Target, an ASCH domain-containing protein from the Patescibacteria group: MTKTHTVSIREVDRKFFKAIKDGTKITETRAATEKYRAIKEGDILDFVCGKDHVQKKVVGVKLFRTVEEMAGELGIKQIMPFVNSLEEMKQIYYSFPNYKEKIEEFGLVVFELE

Starting antibody Fv, numbered sequentially along each chain: VH: EVKLEESGGGLVQPGGSMKLSCVASRFNIDGNIMNWVRQSPEKGLEWVAQIKHEDVGYATHYAESVKGRFTISRDDSKSSVYLQMNNLRAEDTGIYYCTGRTFRNWGQGTLVTVSA VL: DIVMTQAAPSVPVTPGESVSISCRSSKSLVESMGQLELYWFLQRPGQSPQLLIYRASTRRSGVPDRFSGSGSGTAFTLRISRVEAEDVGVYYCMQKLQTPYTFGAGTKLELK

This is the structural model for those sequences.
């Protein structure tokens, strides 16, 4: 059974929301907490930024232990189109509340989008 | 939809050379891992080569059967991956596909025939 | 190199029946997060391979639920319930744990 999951994007991250909407960002990544591990291929992600919404279908799911492993496989630009270094990417992840600890405990999950 | 298109195959004599191309549309290969896979009646599906992305220095890996003879490369500005094949042998005959990191998207393939 | 073995080169089936296709690896396919790096492909006559199931048991979006994958470690099964004519083709397993990635020899599903 297909489920729809709300995925909030902070207003300061609106450039990533726009990239998802226009199809230039084809992956979404989160710390692999219980909420995000429940999301399966075939489900719908409803991305919300302010009052704006865009829905994308999940066409792939993968877990990674670390940001380094994920970036090594996917590449930084595919994950974060406007970011040019692993350190900058880590700084963005660690700007979310408790995300360093969450990633260390749970790893990361990547959703491939269509 | 993602579209991969292989080209450059054809007939070549043993010991000859050939370069295959794979062009991606609606799919940005910048930052993605790309693979070549070939298929023959004798060996079925056989992974040939992989090229990673800039963040890991475009690291490459090859099947033992082609190491030293084949070179995979990429041009991200053209969304293209290449396979330079040298010193070709009869056992290199087959249909050559390109496919991405997840093996979800495959081209139609390009036929390489190595025959005297 | 990890050797992938599909012992049955072909499996005849009557439409509506269920079938299982087996694949074995010479080495455990469990990666560091506990995921199994075993992939199933269908190649229909005249077509490119298409991914059906990734990481042993996850169906690709758009693959009917009559396809299911299971297994652990080194032994894997693709099950097709209520086989349809469109399921005819060759089924390959592949490991993606380490390079060189390797395929089984394929199992041809044929209608009786």
């Amino acid at each position: 059974m297909t489920k729809t999951h709300t995925v909030s994007i902070r207003e300061v991250d609106r450039k990533f929301f726009k990239a998802i909407k226009d199809g230039t960002k084809i992956t979404e990544t989160r710390a692999a907490t219980e909420k995000y591990r429940a999301i399966k291929e075939g489900d719908i992600l409803d991305f919300v930024c302010g009052k704006d919404h865009v829905q994308k279908k999940v066409v792939g799911v993968k877990l990674f232990r670390t940001v380094e492993e994920m970036a090594g496989e996917l590449g930084i630009k595919q994950i974060m189109p406007f970011v040019n270094s692993l350190e900058e990417m880590k700084q963005i992840y660690y700007s979310f509340p408790n995300y360093k600890e969450k990633i260390e405990e749970f790893g990361l999950v990547v959703f491939e989008l269509e | 939809e993602v579209k991969l298109e292989e080209s450059g195959g054809g007939l070549v004599q043993p010991g000859g050379s050939m370069k295959l191309s794979c062009v991606a549309s609606r799919f940005n290969i910048d930052g993605n891992i790309m693979n070549w896979v070939r298929q023959s009646p004798e060996k079925g599906l056989e992974w040939v080569a992989q090229i990673k992305h800039e963040d890991v220095g475009y690291a490459t890996h090859y099947a033992e059967s082609v190491k030293g003879r084949f070179t995979i490369s990429r041009d991200d500005s053209k969304s293209s991956v290449y396979l330079q094949m040298n010193n070709l042998r009869a056992e290199d005959t087959g249909i050559y596909y390109c496919t991405g990191r997840t093996f979800r998207n495959w081209g139609q393939g390009t036929l390489v025939t190595v025959s005297a | 190199d990890i050797v992938m073995t599909q012992a049955a080169p072909s499996v005849p089936v009557t439409p509506g029946e269920s079938v299982s296709i087996s694949c074995r690896s010479s080495k455990s396919l469990v990666e560091s997060m506990g995921q199994l790096e075993l992939y199933w492909f269908l190649q229909r006559p005249g077509q490119s391979p298409q991914l059906l199931i990734y990481r042993a048991s996850t169906r690709r979006s758009g693959v009917p639920d009559r396809f299911s994958g299971s297994g652990s470690g080194t032994a894997f099964t693709l099950r097709i319930s209520r086989v349809e004519a469109e399921d005819v083709g060759v089924y390959y397993c592949m490991q993606k744990l380490q390079t060189p990635y390797t395929f089984g020899a394929g199992t041809k599903l044929e209608l009786k």

The site had two adjoining parts. The heavy chain mainly covered target Gly72 to Lys77, while the light chain lay along the target strand from Val61 to Phe64 and reached target Glu41. All structures and binding effects here are model predictions, and experiments might show otherwise.

The first step was heavy-chain Lys52→Arg, predicted to perform about on par with the starting design. Lysine had no steady target contact, whereas arginine hydrogen-bonded to the backbone of target Gly72. The added bond brought no evident benefit, and the substitution was not kept.

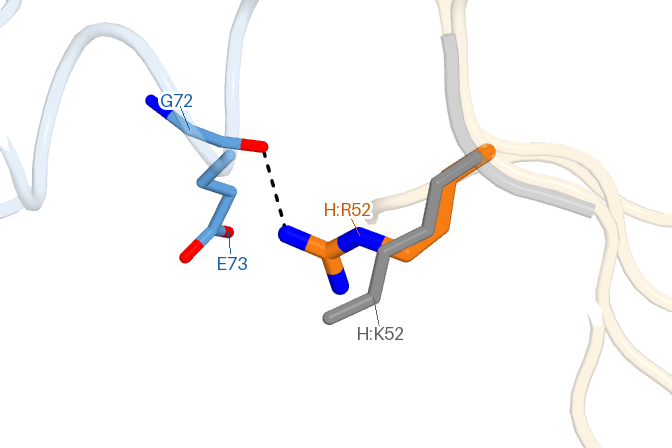
Heavy-chain Lys52→Arg beside target Gly72 and Glu73, with the old side chain gray, the new one orange and target residues blue. Only one of the repeated predictions is pictured each time, with dashes for its possible hydrogen bonds; some don't hold up in repeat predictions, and the text doesn't count them.

Heavy-chain Asp30→Ala, Val56→Met and Thr102→Asn were combined with light-chain Thr99→Val. The complex was predicted to bind less tightly than the start, and its arrangement was uncertain. Alanine could not preserve the salt bridge from heavy-chain Asp30 to target Lys77, and the other replaced residues had made little or no contact. The cost could not be assigned to one substitution.

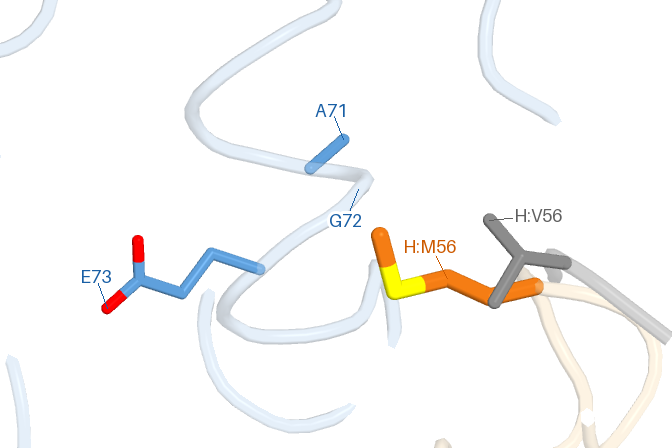
Heavy-chain Val56→Met, laid onto the earlier pose, near target Ala71, Gly72 and Glu73.

Heavy-chain Thr102→Asn was then made alone. It probably impaired binding severely, according to the model, which could not place the variant reliably. Threonine had only grazed target Glu112, so the contacts did not explain so large a loss.

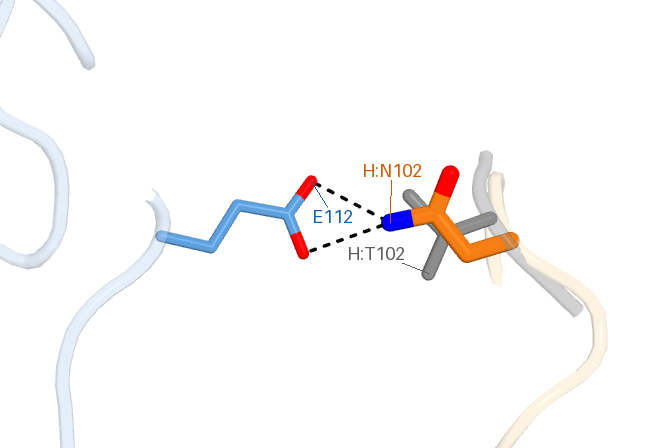
Heavy-chain Thr102→Asn beside target Glu112.

The light-chain Met33→Leu variant was predicted to perform far worse than the start, and had no dependable binding geometry. In CDR-L1, methionine had rested against target Leu63, Phe64 and Arg65. Leucine is also hydrophobic, but is shorter and branched, suggesting that this surface needed methionine's reach and flexibility.

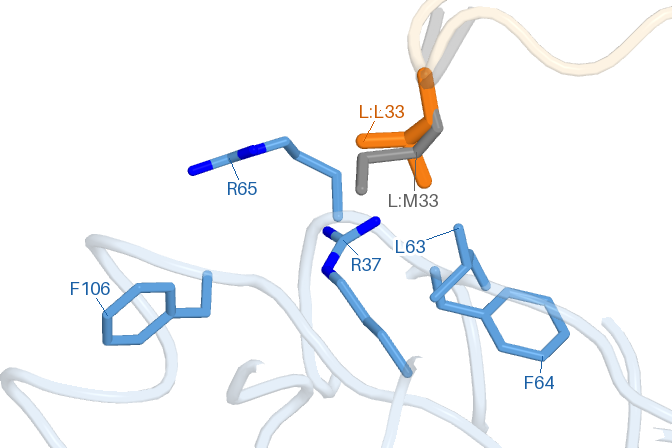
Light-chain Met33→Leu near target Leu63, Phe64 and Arg65.

With heavy-chain Ile33→Leu, the complex was expected to bind less tightly than the start. This CDR-H1 isoleucine had packed against target Glu73. Leucine's contacts could not be established, but moving the branch point may have spoiled that fit.

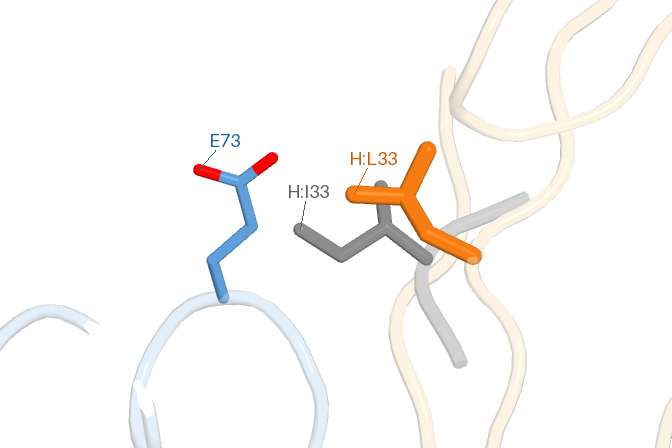
Heavy-chain Ile33→Leu beside target Glu73.

Heavy-chain Arg104→Tyr was predicted to impair binding greatly relative to the start, and left the pose unresolved. The CDR-H3 arginine had formed a salt bridge with target Glu41 and a hydrogen bond to the backbone of target Val59. A neutral, rigid ring was presumably a poor replacement for that long, positively charged donor.

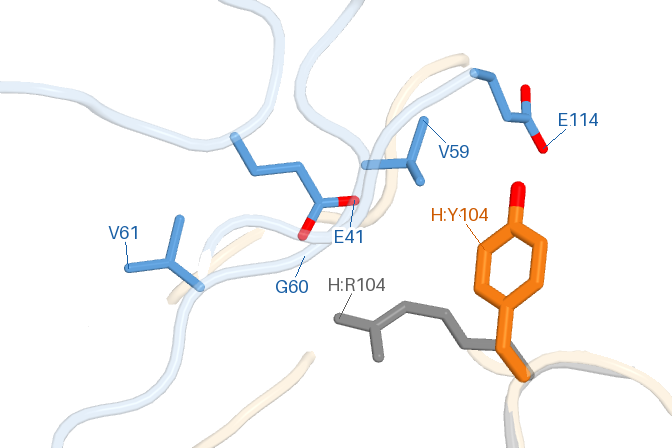
Heavy-chain Arg104→Tyr, laid onto the earlier pose, near target Glu41 and Val59.

The next step joined heavy-chain Gly31→Asn, Asn32→Gln and Lys52→Arg with light-chain Glu31→Asp. This variant was predicted to perform better than the start and became the best design so far. The longer heavy-chain Gln32 packed against target Gln78, and heavy-chain Arg52 again bonded to the target Gly72 backbone. The new residues at position 31 of both chains made only marginal contact.

Elsewhere, light-chain Ser32 gained a hydrogen bond to target Glu69, and light-chain Lys96 a salt bridge to target Glu73. Light-chain Arg55 no longer held its charge near target Lys62, while heavy-chain His53 lost its bond to the target Glu73 backbone. No single substitution could be credited, and all four were carried forward.

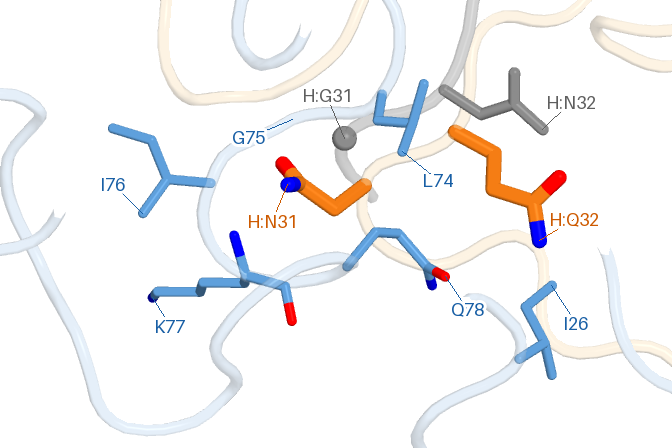
Heavy-chain Gly31→Asn and Asn32→Gln near target Leu74, Lys77 and Gln78.

With light-chain Thr99→Val, the modelled complex bound about as tightly as the best design so far. Neither side chain engaged the target consistently, although the like charges of light-chain Arg55 and target Lys62 drew close again. Threonine was retained.

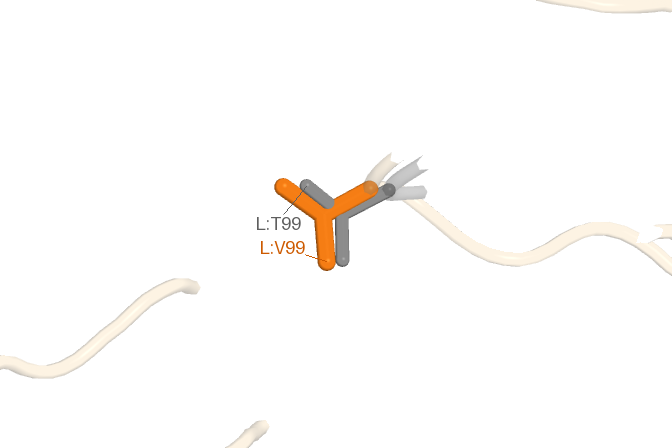
Light-chain Thr99→Val, with no target residue close enough to be drawn.

Light-chain Ser32→Phe was computed to weaken binding sharply, and gave no trustworthy pose. Serine had hydrogen-bonded to target Glu69 and, through its backbone, to target Arg65. Phenylalanine removed the hydroxyl and probably crowded this polar spot.

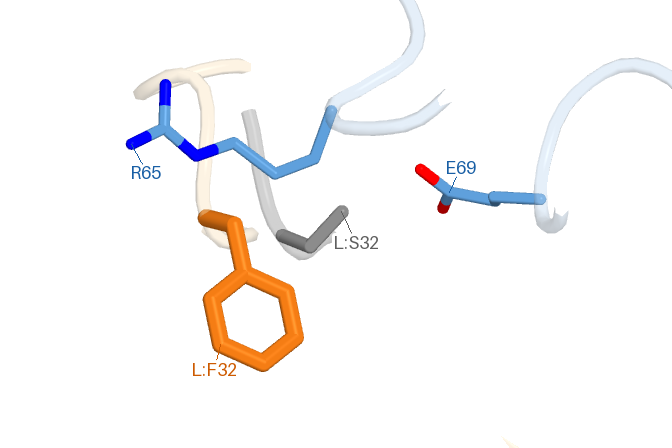
Light-chain Ser32→Phe near target Arg65 and Glu69.

The heavy-chain Asp55→Phe variant was predicted to outperform the best design so far, and replaced it. In CDR-H2, aspartate had lain against target Gly75 and Ile76 and hydrogen-bonded to the latter's backbone. Phenylalanine gave up that bond but spread across target Ala71, Gly72, Ile76 and Leu86, a largely nonpolar patch that likely suited a ring better than a carboxylate. Heavy-chain His53 also recovered its bond to the target Glu73 backbone, and heavy-chain Phe27 met target Ile26.

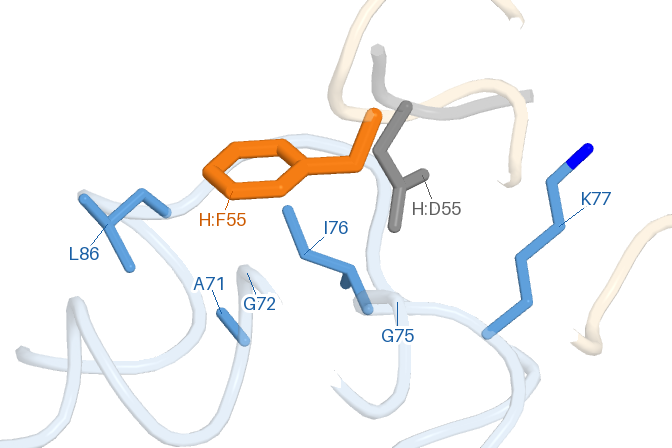
Heavy-chain Asp55→Phe near target Ala71, Gly72, Ile76 and Leu86.

Heavy-chain Glu54→Gln and Arg101→Lys were made with light-chain Met33→Ile and Thr58→Arg. The complex was predicted to bind far less tightly than the best design so far, and its contacts were uncertain. Heavy-chain Glu54 had formed a salt bridge with target Lys77, which neutral glutamine could not keep. Heavy-chain Arg101 had bridged target Glu73 and Glu112, a span perhaps harder for lysine's smaller charged group. The light-chain methionine's packing was also at risk, so several causes were plausible.

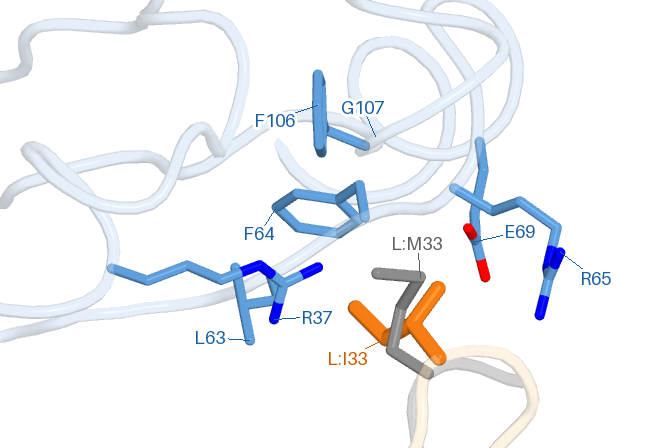
Light-chain Met33→Ile near target Leu63, Phe64 and Arg65.

Another step combined heavy-chain Asn31→Glu, Arg52→Lys and Arg101→Lys with light-chain Tyr54→Val. Together they greatly impaired predicted binding, and no reliable complex emerged. The framework tyrosine had hydrogen-bonded to target Glu41 and the target Val61 backbone, which valine's side chain could not do. The arginines' contacts and the asparagine's packing against target Lys77 may also have suffered, but these effects could not be separated.

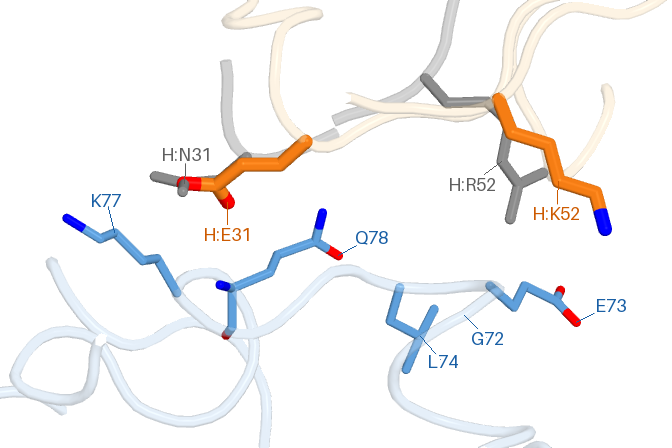
Heavy-chain Asn31→Glu and Arg52→Lys near target Gly72, Glu73 and Lys77.

The light-chain Arg55→Leu variant was predicted to perform far better than the best design so far, and was carried forward. In CDR-L2, leucine kept arginine's packing against target Lys62 but lost its hydrogen bond to the target Val61 backbone. A neutral side chain probably suited the lysine better, although the two positive charges had been close only in some earlier models, not in the immediate parent. Heavy-chain Lys3 also gained a salt bridge to target Glu114, while heavy-chain Phe27 left target Ile26.

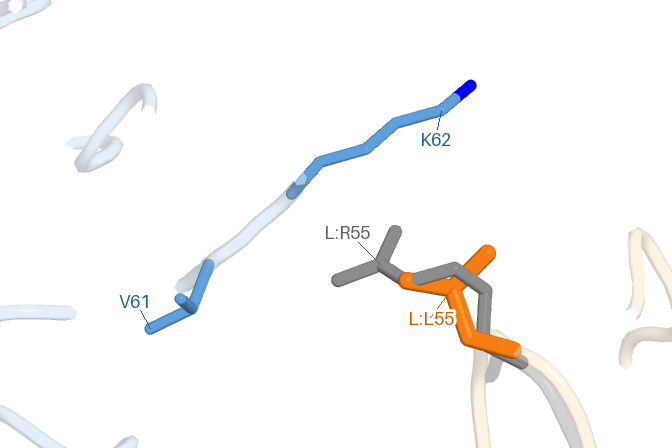
Light-chain Arg55→Leu beside target Val61 and Lys62.

Heavy-chain Asn31→His was combined with light-chain Ser32→Asp, Arg60→Lys and Ser61→Phe. The complex was expected to bind less tightly than the best design so far. Light-chain Asp32 put a negative charge beside target Glu69, replacing a hydrogen bond with likely repulsion. Light-chain Phe61 packed more broadly but lost serine's hydrogen bond to target Lys57, and the bridge to target Glu114 disappeared. The histidine and lysine made much the same contacts as their predecessors.

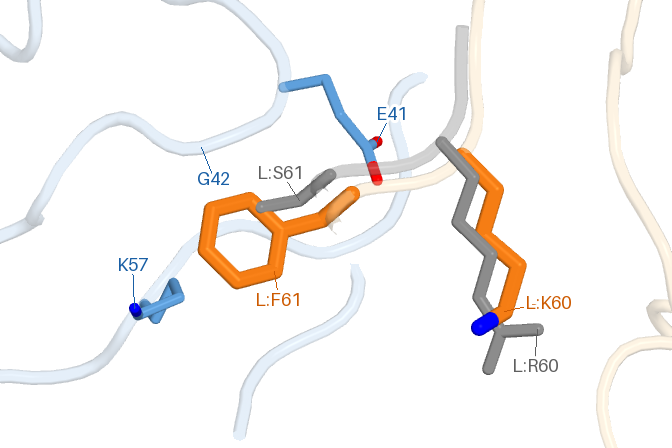
Light-chain Ser61→Phe and Arg60→Lys near target Glu41, Gly42 and Lys57.

Heavy-chain Asn31→Gly, Phe55→Asp and Thr102→Asn were made with light-chain Leu55→Arg. The set was predicted to impair binding severely. Packing against target Ala71, Gly72 and Leu86 from heavy-chain position 55 was lost, and light-chain Arg55 brought its charge near target Lys62. Heavy-chain Asn102 hydrogen-bonded to target Glu112, and heavy-chain Arg104 regained its earlier salt bridge to target Glu41. These gains evidently did not offset three reversions plus a substitution already unfavorable alone.

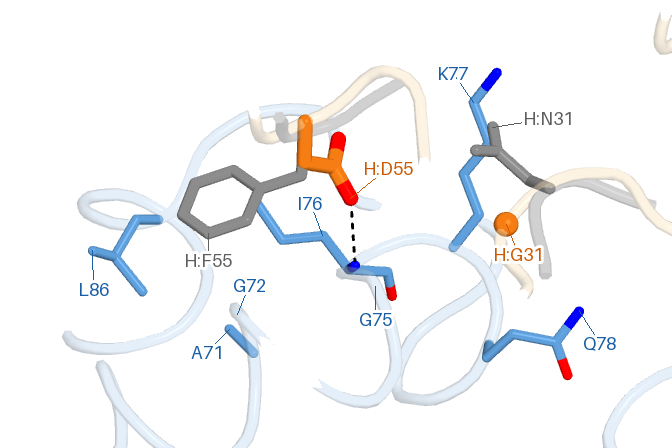
Heavy-chain Phe55→Asp and Asn31→Gly near target Ala71, Ile76, Lys77 and Leu86.

Heavy-chain Gln32→Val and Arg101→Tyr were joined with light-chain Met33→Phe and Leu55→Arg. The variant was predicted to perform far worse than the best design so far, and could not be positioned with confidence. Tyrosine could not keep the salt bridges to target Glu73 and Glu112, and arginine undid a favorable substitution. Packing against target Gln78 and target Leu63 to Arg65 may also have been disturbed.

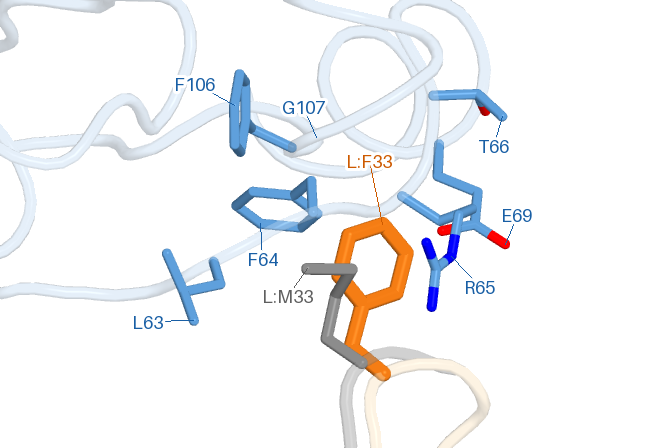
Light-chain Met33→Phe, laid onto the earlier pose, near target Leu63, Phe64 and Arg65.

The best design overall carried heavy-chain Gly31→Asn, Asn32→Gln, Lys52→Arg and Asp55→Phe, with light-chain Glu31→Asp and Arg55→Leu. It was predicted to bind far better than the start, through a confidently modelled interface.

Final sequence: VH: EVKLEESGGGLVQPGGSMKLSCVASRFNIDNQIMNWVRQSPEKGLEWVAQIRHEFVGYATHYAESVKGRFTISRDDSKSSVYLQMNNLRAEDTGIYYCTGRTFRNWGQGTLVTVSA VL: DIVMTQAAPSVPVTPGESVSISCRSSKSLVDSMGQLELYWFLQRPGQSPQLLIYLASTRRSGVPDRFSGSGSGTAFTLRISRVEAEDVGVYYCMQKLQTPYTFGAGTKLELK

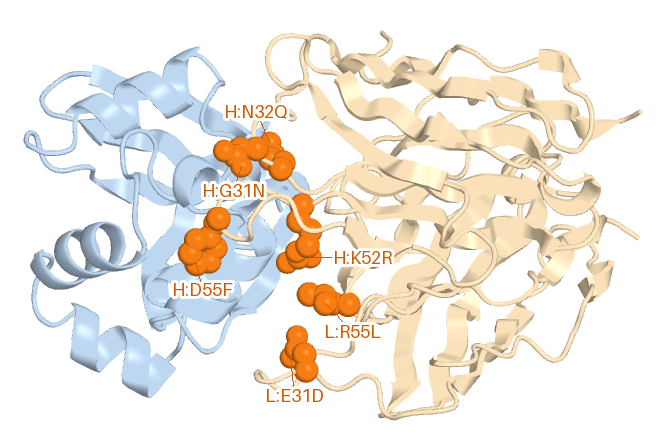
The whole final complex, with the target pale blue, the binder pale orange and side chains that differ from the start as orange spheres.

For this target, the predictions most clearly favored two hydrophobic side chains, each gained at the cost of a hydrogen bond: heavy-chain Phe55 on the patch around target Ile76 and Leu86, and light-chain Leu55 against target Lys62. In single substitutions, they also favored keeping flexible light-chain Met33 on target Leu63 to Arg65, small polar light-chain Ser32 by target Glu69, and heavy-chain Ile33, Thr102 and Arg104. Support for cationic heavy-chain Arg101 between target Glu73 and Glu112, acidic heavy-chain Glu54 by target Lys77, heavy-chain Gln32 on target Gln78 and light-chain Tyr54 by target Glu41 came only from contacts and combined substitutions. The predictions argued against placing like charges beside target Lys62 or Glu69, adding bulk at light-chain position 32, and assuming that a conservative exchange is safe at a packed position.